User: What is the target, and where does the binder sit on it?

Target sequence: MAKTLEMVFKTEADKELSISLAEPRDNLTRSEVESVMNQLIAKNAIASTNGKLAAVADVKIRTTDKTSLL

Starting binder: SNKDEEEARALIREVGKLVGASAKEVRSIIRLFESEQARKLFRRKLELLAKTKDKKEAQEFIDVLLGVANLVFPPQQ

In silico complex, binder last:
């Protein structure tokens, strides 16, 4: 079962920018992730062609599970 | 992922040296940059910091990158 942390930001150009990290730590809290996302916004750490990051839009864990029928 | 990854490592070491980052901190960020997405997102800022040599902005950026790395890799202590 593969896990992906998806951090979705809203930009100043009213666009969404998503950062996906493979295999996030098992003991992550929402607070830890939002703290990092707020730092990315505050420090203007990401080059975006659609303006600066402005806000957290979403934080989610996506899991992929494939079941073999054999 | 070879040449692009090697260039990113050089930028990380240069900016890390500027702010006196520890070897462990530099390795954590290098490991984060094994991800192509991380390189796409953060490399331009690293290039700018390596050119301007702005220690304050470089330190702030390094701290943010370490925070991102901690979402995937546990802290060394």

Expert: The target is a DUF2922 domain-containing protein from Selenomonadales, possibly just one domain of it. The 77-residue minibinder covers a largely hydrophobic site formed by target strands (L5, M7, L17 to A22), a helix (including V33, V36, L40 and K43), and loops around R25 and I46. All structures and binding effects here are a prediction model's presumably reasonable guesses, not measurements.

User: Each trial is compared with the template, the best design so far. What happens with the binder mutations K3E, I30F and D63N?

Expert: Predicted binding is essentially unchanged, and the starting design remains the template. These positions, in helices 1, 2 and 4, make no steady target contact before or after.

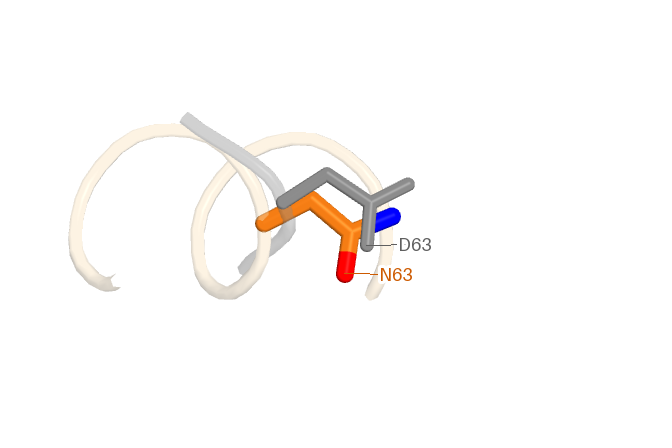
D63N has no target residue near enough to draw; close-ups show old side chains in gray, new ones in orange and target residues in blue. Here and below, any dashes link polar atoms that lie close in one sampled model; a bond that most other predictions lack is treated as absent in the text.

User: What about F61Y?

Expert: It makes little difference to predicted binding and is not kept. In helix 4, tyrosine packs against target A45 as phenylalanine does, and its hydroxyl adds a hydrogen bond to that residue's backbone. The bond may only replace one to water.

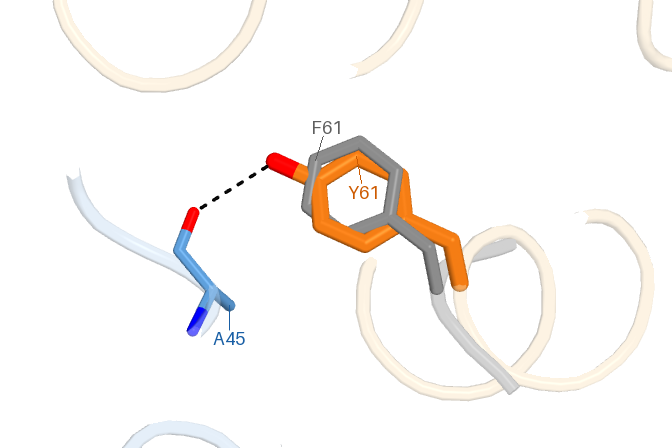
F61Y beside target A45.

User: And K45F, F61Y and V72A together?

Expert: Predicted binding stays about level, so the template stands. Binder F45, in helix 3, settles against target A45, while Y61 now just grazes target K43. In the binder's tail loop, the small A72 gives up valine's packing on target L21. Binder Q37 also loses its hydrogen bonds to the backbone of target S18 and S20, which suggests they are dispensable here.

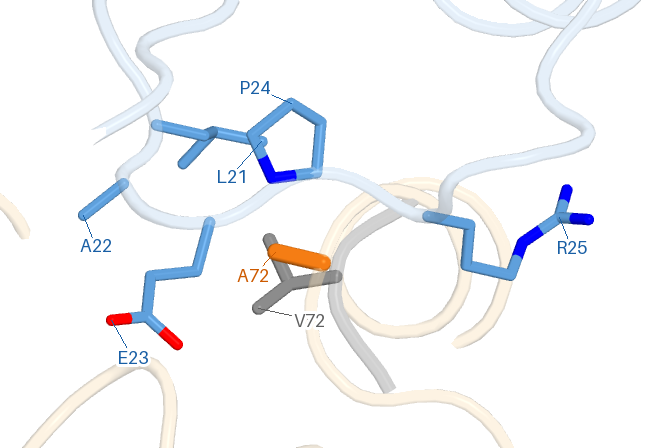
V72A near target L21 through R25.

User: How do R44E, N70D and L71Y fare?

Expert: This variant is expected to be a weaker binder and is dropped. In helix 4, binder L71 nestles among target L5, M7, L21, V33 and V36. Tyrosine keeps only V36 of these, perhaps being too bulky and polar for the pocket. Binder D70 loses asparagine's hydrogen bond with target R25, while E44 gains contact with target A47. The loss cannot be assigned to any one mutation.

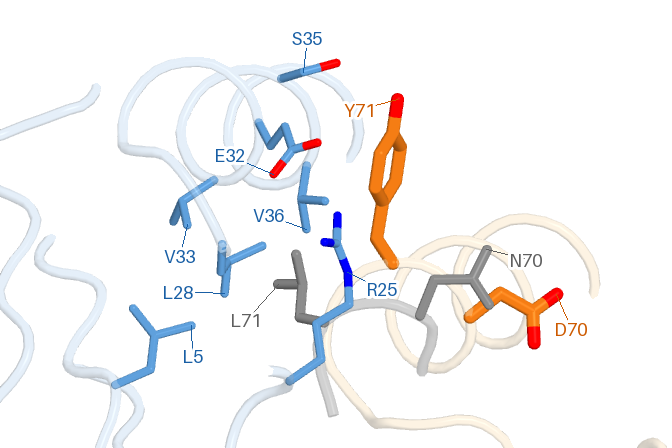
L71Y and N70D near target L5, R25, V33 and V36.

User: What does L71I do alone?

Expert: Predicted binding is about the same, and the template keeps leucine. Isoleucine rests against target E32 and V36 and still hydrogen-bonds to target R25, but leaves the rest of the pocket. New contacts, such as binder L32 on target L21, may compensate.

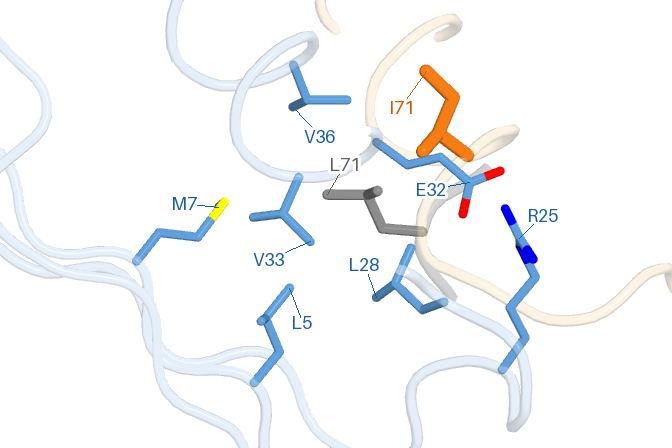
L71I among target L5, M7, E32, V33 and V36.

User: How about P74Q?

Expert: It has no real effect on predicted binding and is left out. The tail proline leans on target R25, whereas glutamine only brushes target R25 and N27, so that packing seems to contribute little.

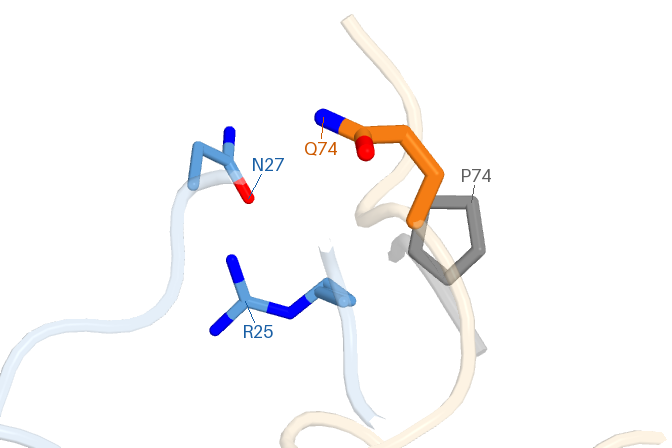
P74Q beside target R25 and N27.

User: What comes of L71R, V72Q and P74E?

Expert: Predicted binding is greatly reduced, and the set is discarded. The model finds no reliable bound arrangement, so there are no new contacts to interpret. Nonpolar residues that lay against the pocket, target L21 and target R25 all become polar or charged. Burying arginine at binder position 71 would plausibly be costly, though this trial does not isolate it.

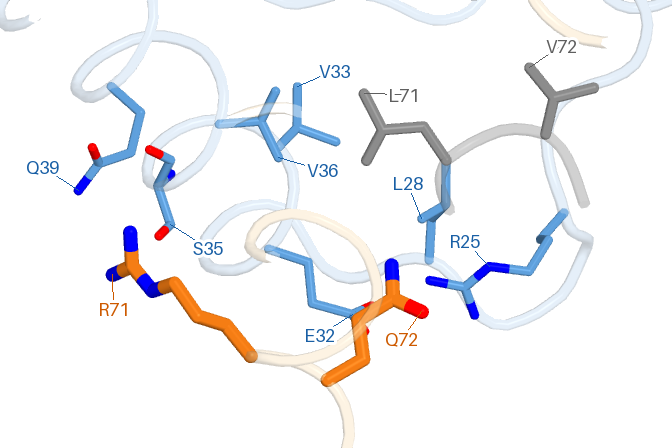
L71R and V72Q, overlaid on the template's pose, near target R25, L28, V33 and V36.

User: And L32F, L71M and F73Y?

Expert: The variant is expected to bind about as well as the template, which stays. Flexible, nonpolar M71 fills much the same pocket, reaching target L28 in place of L21, while binder F32 packs on target L21. In the tail, F73 hardly meets target R25, but Y73 lies along target P24 to D26 and hydrogen-bonds with target E23 and D26. These extra contacts bring no net predicted gain.

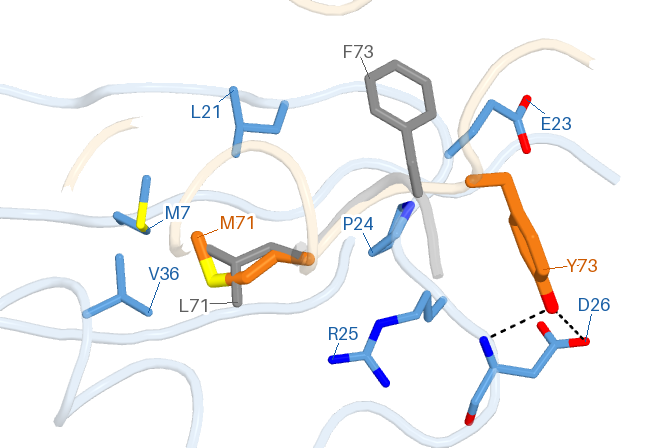
L71M and F73Y with target M7, L21, E23 to D26 and V36.

User: What about L32F by itself?

Expert: Again predicted binding is unchanged, and the mutation is not retained. The larger ring in helix 2 rests on target L21, which leucine scarcely reaches, while binder Q37 slips off target I19.

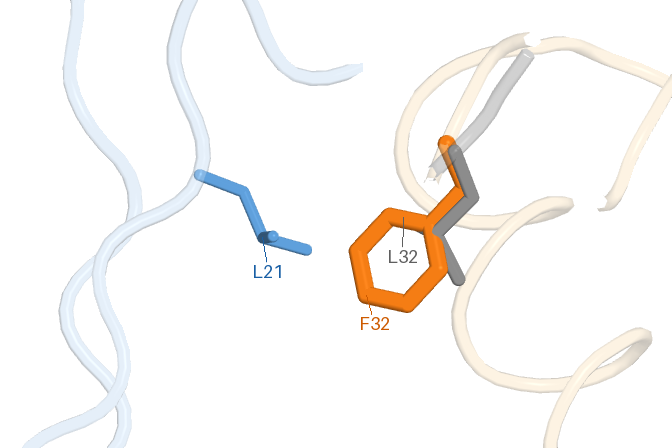
L32F next to target L21.

User: How do K45E, F61R and V64N turn out?

Expert: They are predicted to weaken binding sharply and are rejected. Binder V64, in helix 4, packs against target L40 and K43, whereas asparagine makes only glancing contact. Binder R61 loses the hold on target A45, although E45 now touches it. Putting polar groups over this nonpolar patch is a likely cause, with each mutation's share unknown.

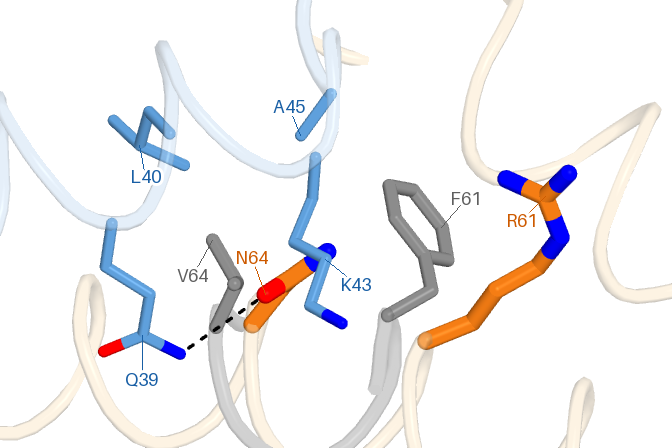
V64N and F61R near target Q39, L40, K43 and A45.

User: What happens with K24S, R44D and F61L?

Expert: Predicted binding holds steady, as does the template. Binder positions 24 and 44 have no lasting target contact either way. Leucine at 61 still packs on target A45, so an aromatic ring appears unnecessary there.

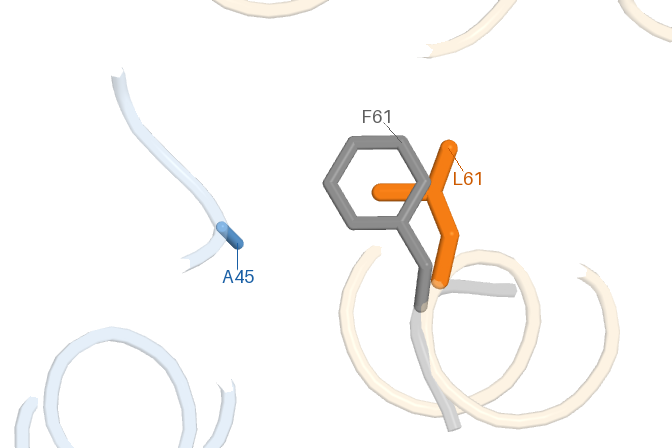
F61L beside target A45.

User: And F42Y, E60R and G67D?

Expert: Predicted binding is reduced, so none is kept. Binder F42, in helix 3, sits against target L40 and I46, but tyrosine retains only I46. Binder R60 gives up glutamate's salt bridge to target K43, and D67, like glycine, hardly touches the target helix. The whole binder also shifts, which makes the causes hard to separate.

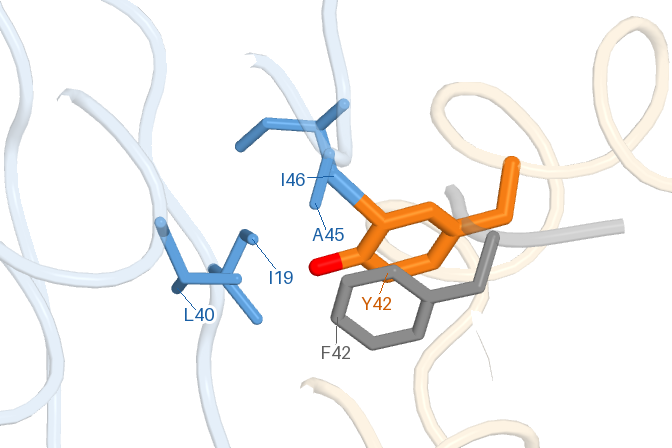
F42Y among target I19, L40, A45 and I46.

User: What does F73P do?

Expert: Predicted binding is improved, and this variant becomes the template. Proline packs against target R25, which phenylalanine only skims. Because the contact-rich Y73 variant shows no gain, contact alone may not be the reason. Proline restricts the backbone and could hold the tail in a shape that suits the target loop.

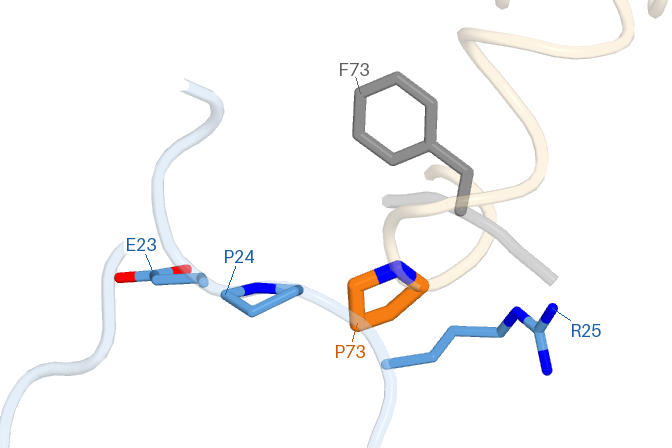
F73P beside target E23, P24 and R25.

User: With P73 in place, what about E60R alone?

Expert: It is predicted to weaken binding, so the template keeps glutamate. In helix 4, binder E60 packs on target K43 and forms a salt bridge with it. Arginine puts a positive charge beside that lysine, probably turning attraction into repulsion.

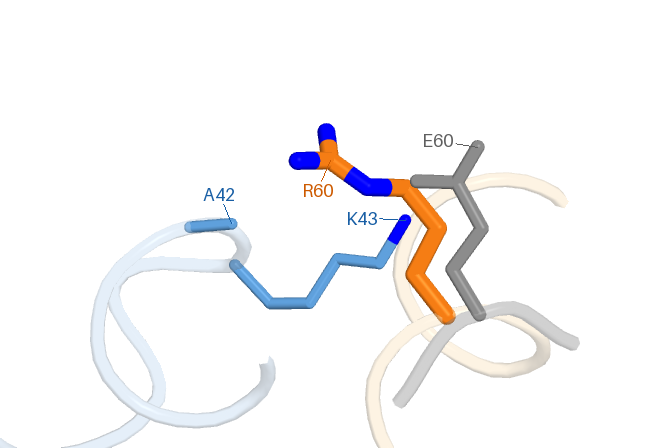
E60R near target A42 and K43.

User: How do L41H, V68L and L71A fare?

Expert: This design is expected to be a much weaker binder and is set aside. Binder A71 is too short to fill the pocket and touches only target L28. One helical turn away, L68 trades valine's contacts with target L21 and L40 for M7, keeping V36. The more polar binder H41 reaches target L17 but loses I46 and the backbone hydrogen bond to target A47. Poorer hydrophobic packing at several positions probably adds up.

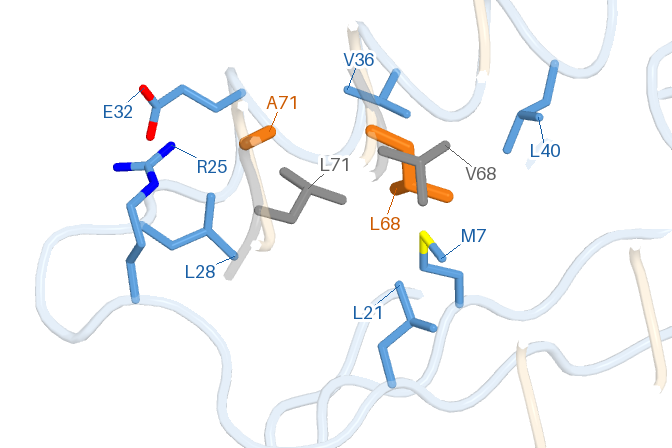
L71A and V68L with target M7, L21, L28, V36 and L40.

User: What about F42Y, V64Y and G67K?

Expert: Predicted binding drops steeply, and the template is unaltered. Binder Y42 again keeps only target I46. The bulky Y64 leaves target Q39 and K43 for A45 and I46, and binder F61 loses its contact with target A45. Crowding is a plausible explanation, and a new hydrogen bond from binder K67 to target Q39 does not make up the difference.

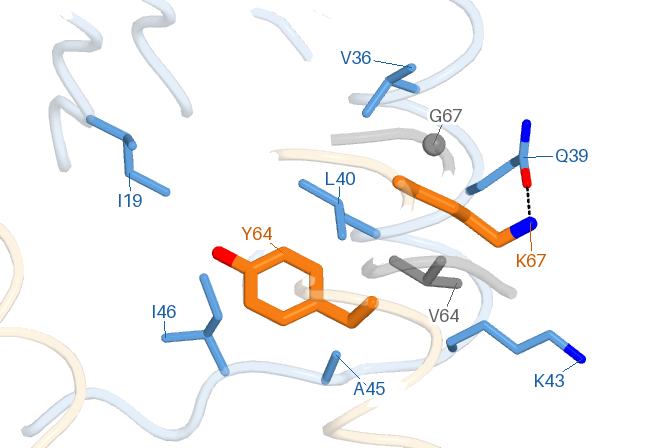
V64Y and G67K near target Q39, L40, K43, A45 and I46.

User: And A38I, R44A and V72L?

Expert: The result is expected to be a stronger binder, and all three mutations join P73 in the template. Binder L72 packs on target L21, as valine does. In helix 3, I38 comes lightly against target I19 and L21, and A44 against target A47, where neither position had steady contact. Binder E60 stops packing on target K43. A closer nonpolar fit may help, but these small changes do not clearly explain the gain or single out a mutation.

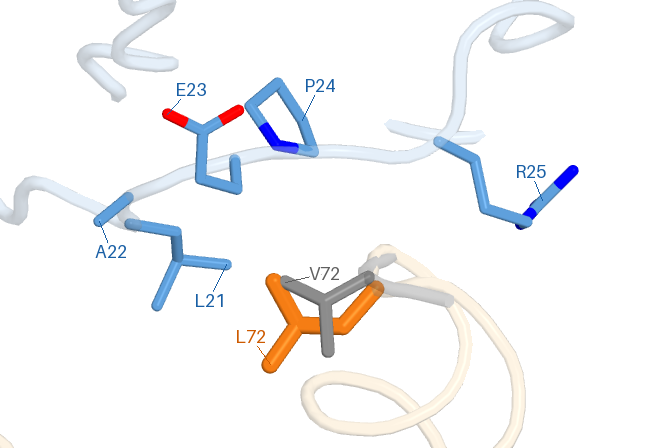
V72L along target L21 through R25.

User: What does F61I do to this template?

Expert: Predicted binding barely moves, so phenylalanine stays. Isoleucine also packs on target A45, consistent with this position accepting various hydrophobic shapes.

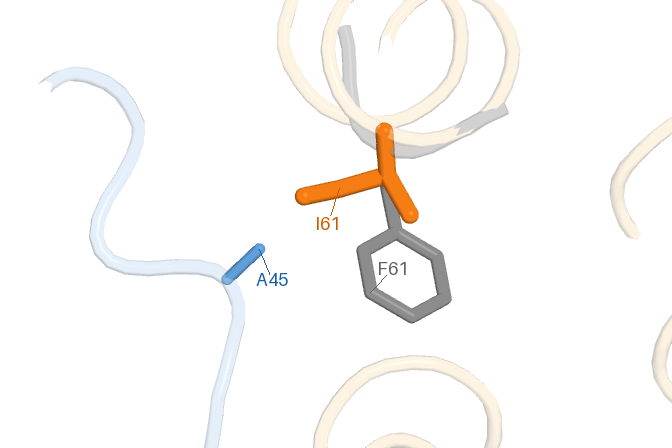
F61I beside target A45.

User: How about L41F?

Expert: Predicted binding is much the same, and leucine is retained. In helix 3, phenylalanine preserves the packing on target I19 and I46 and the backbone hydrogen bond with target A47. It also reaches target L17, so there seems to be room for a ring but no clear benefit.

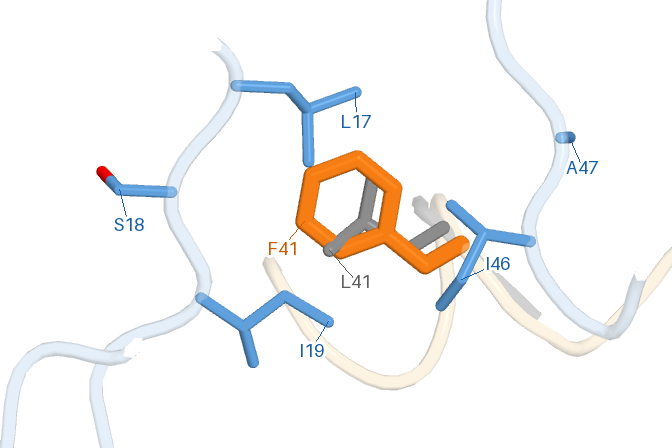
L41F among target L17, I19, I46 and A47.

User: Which design is best overall?

Expert: The one carrying A38I, R44A, V72L and F73P. It is expected to be a much stronger binder than the starting design, and its interface is modelled with confidence.

Final binder: SNKDEEEARALIREVGKLVGASAKEVRSIIRLFESEQIRKLFRAKLELLAKTKDKKEAQEFIDVLLGVANLLPPPQQ

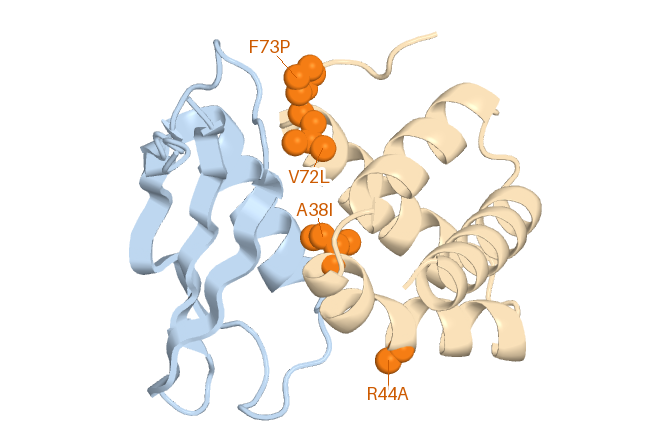
The final complex, with the target in pale blue, the binder in pale orange and the side chains that differ from the start as orange spheres.

User: So what does this target want from a binder?

Expert: The predictions favor a hydrophobic face on binder helices 3 and 4. Position 71 suits a medium-sized nonpolar side chain for the pocket around target L5, M7, V33 and V36: leucine, with methionine or isoleucine tolerated. Compact valines at binder 64 and 68 cover target V36 and L40. Binder F42, with leucine or phenylalanine at 41, holds the region of target I46, while binder 61 accepts phenylalanine, tyrosine, leucine or isoleucine against target A45.

Around that core, the predictions favor proline at binder 73 against target R25, and I38, A44 and L72 as a group. Binder Q37, L41, N70 and L71 supply hydrogen bonds involving the backbone, but adding further hydrogen bonds brings no evident gain.

The clearest thing to avoid is arginine at binder 60, beside target K43. Less certainly, because they appear only in combinations, the predictions also disfavor arginine, tyrosine or alanine at binder 71, asparagine or tyrosine at 64, tyrosine at 42, arginine at 61 and histidine at 41.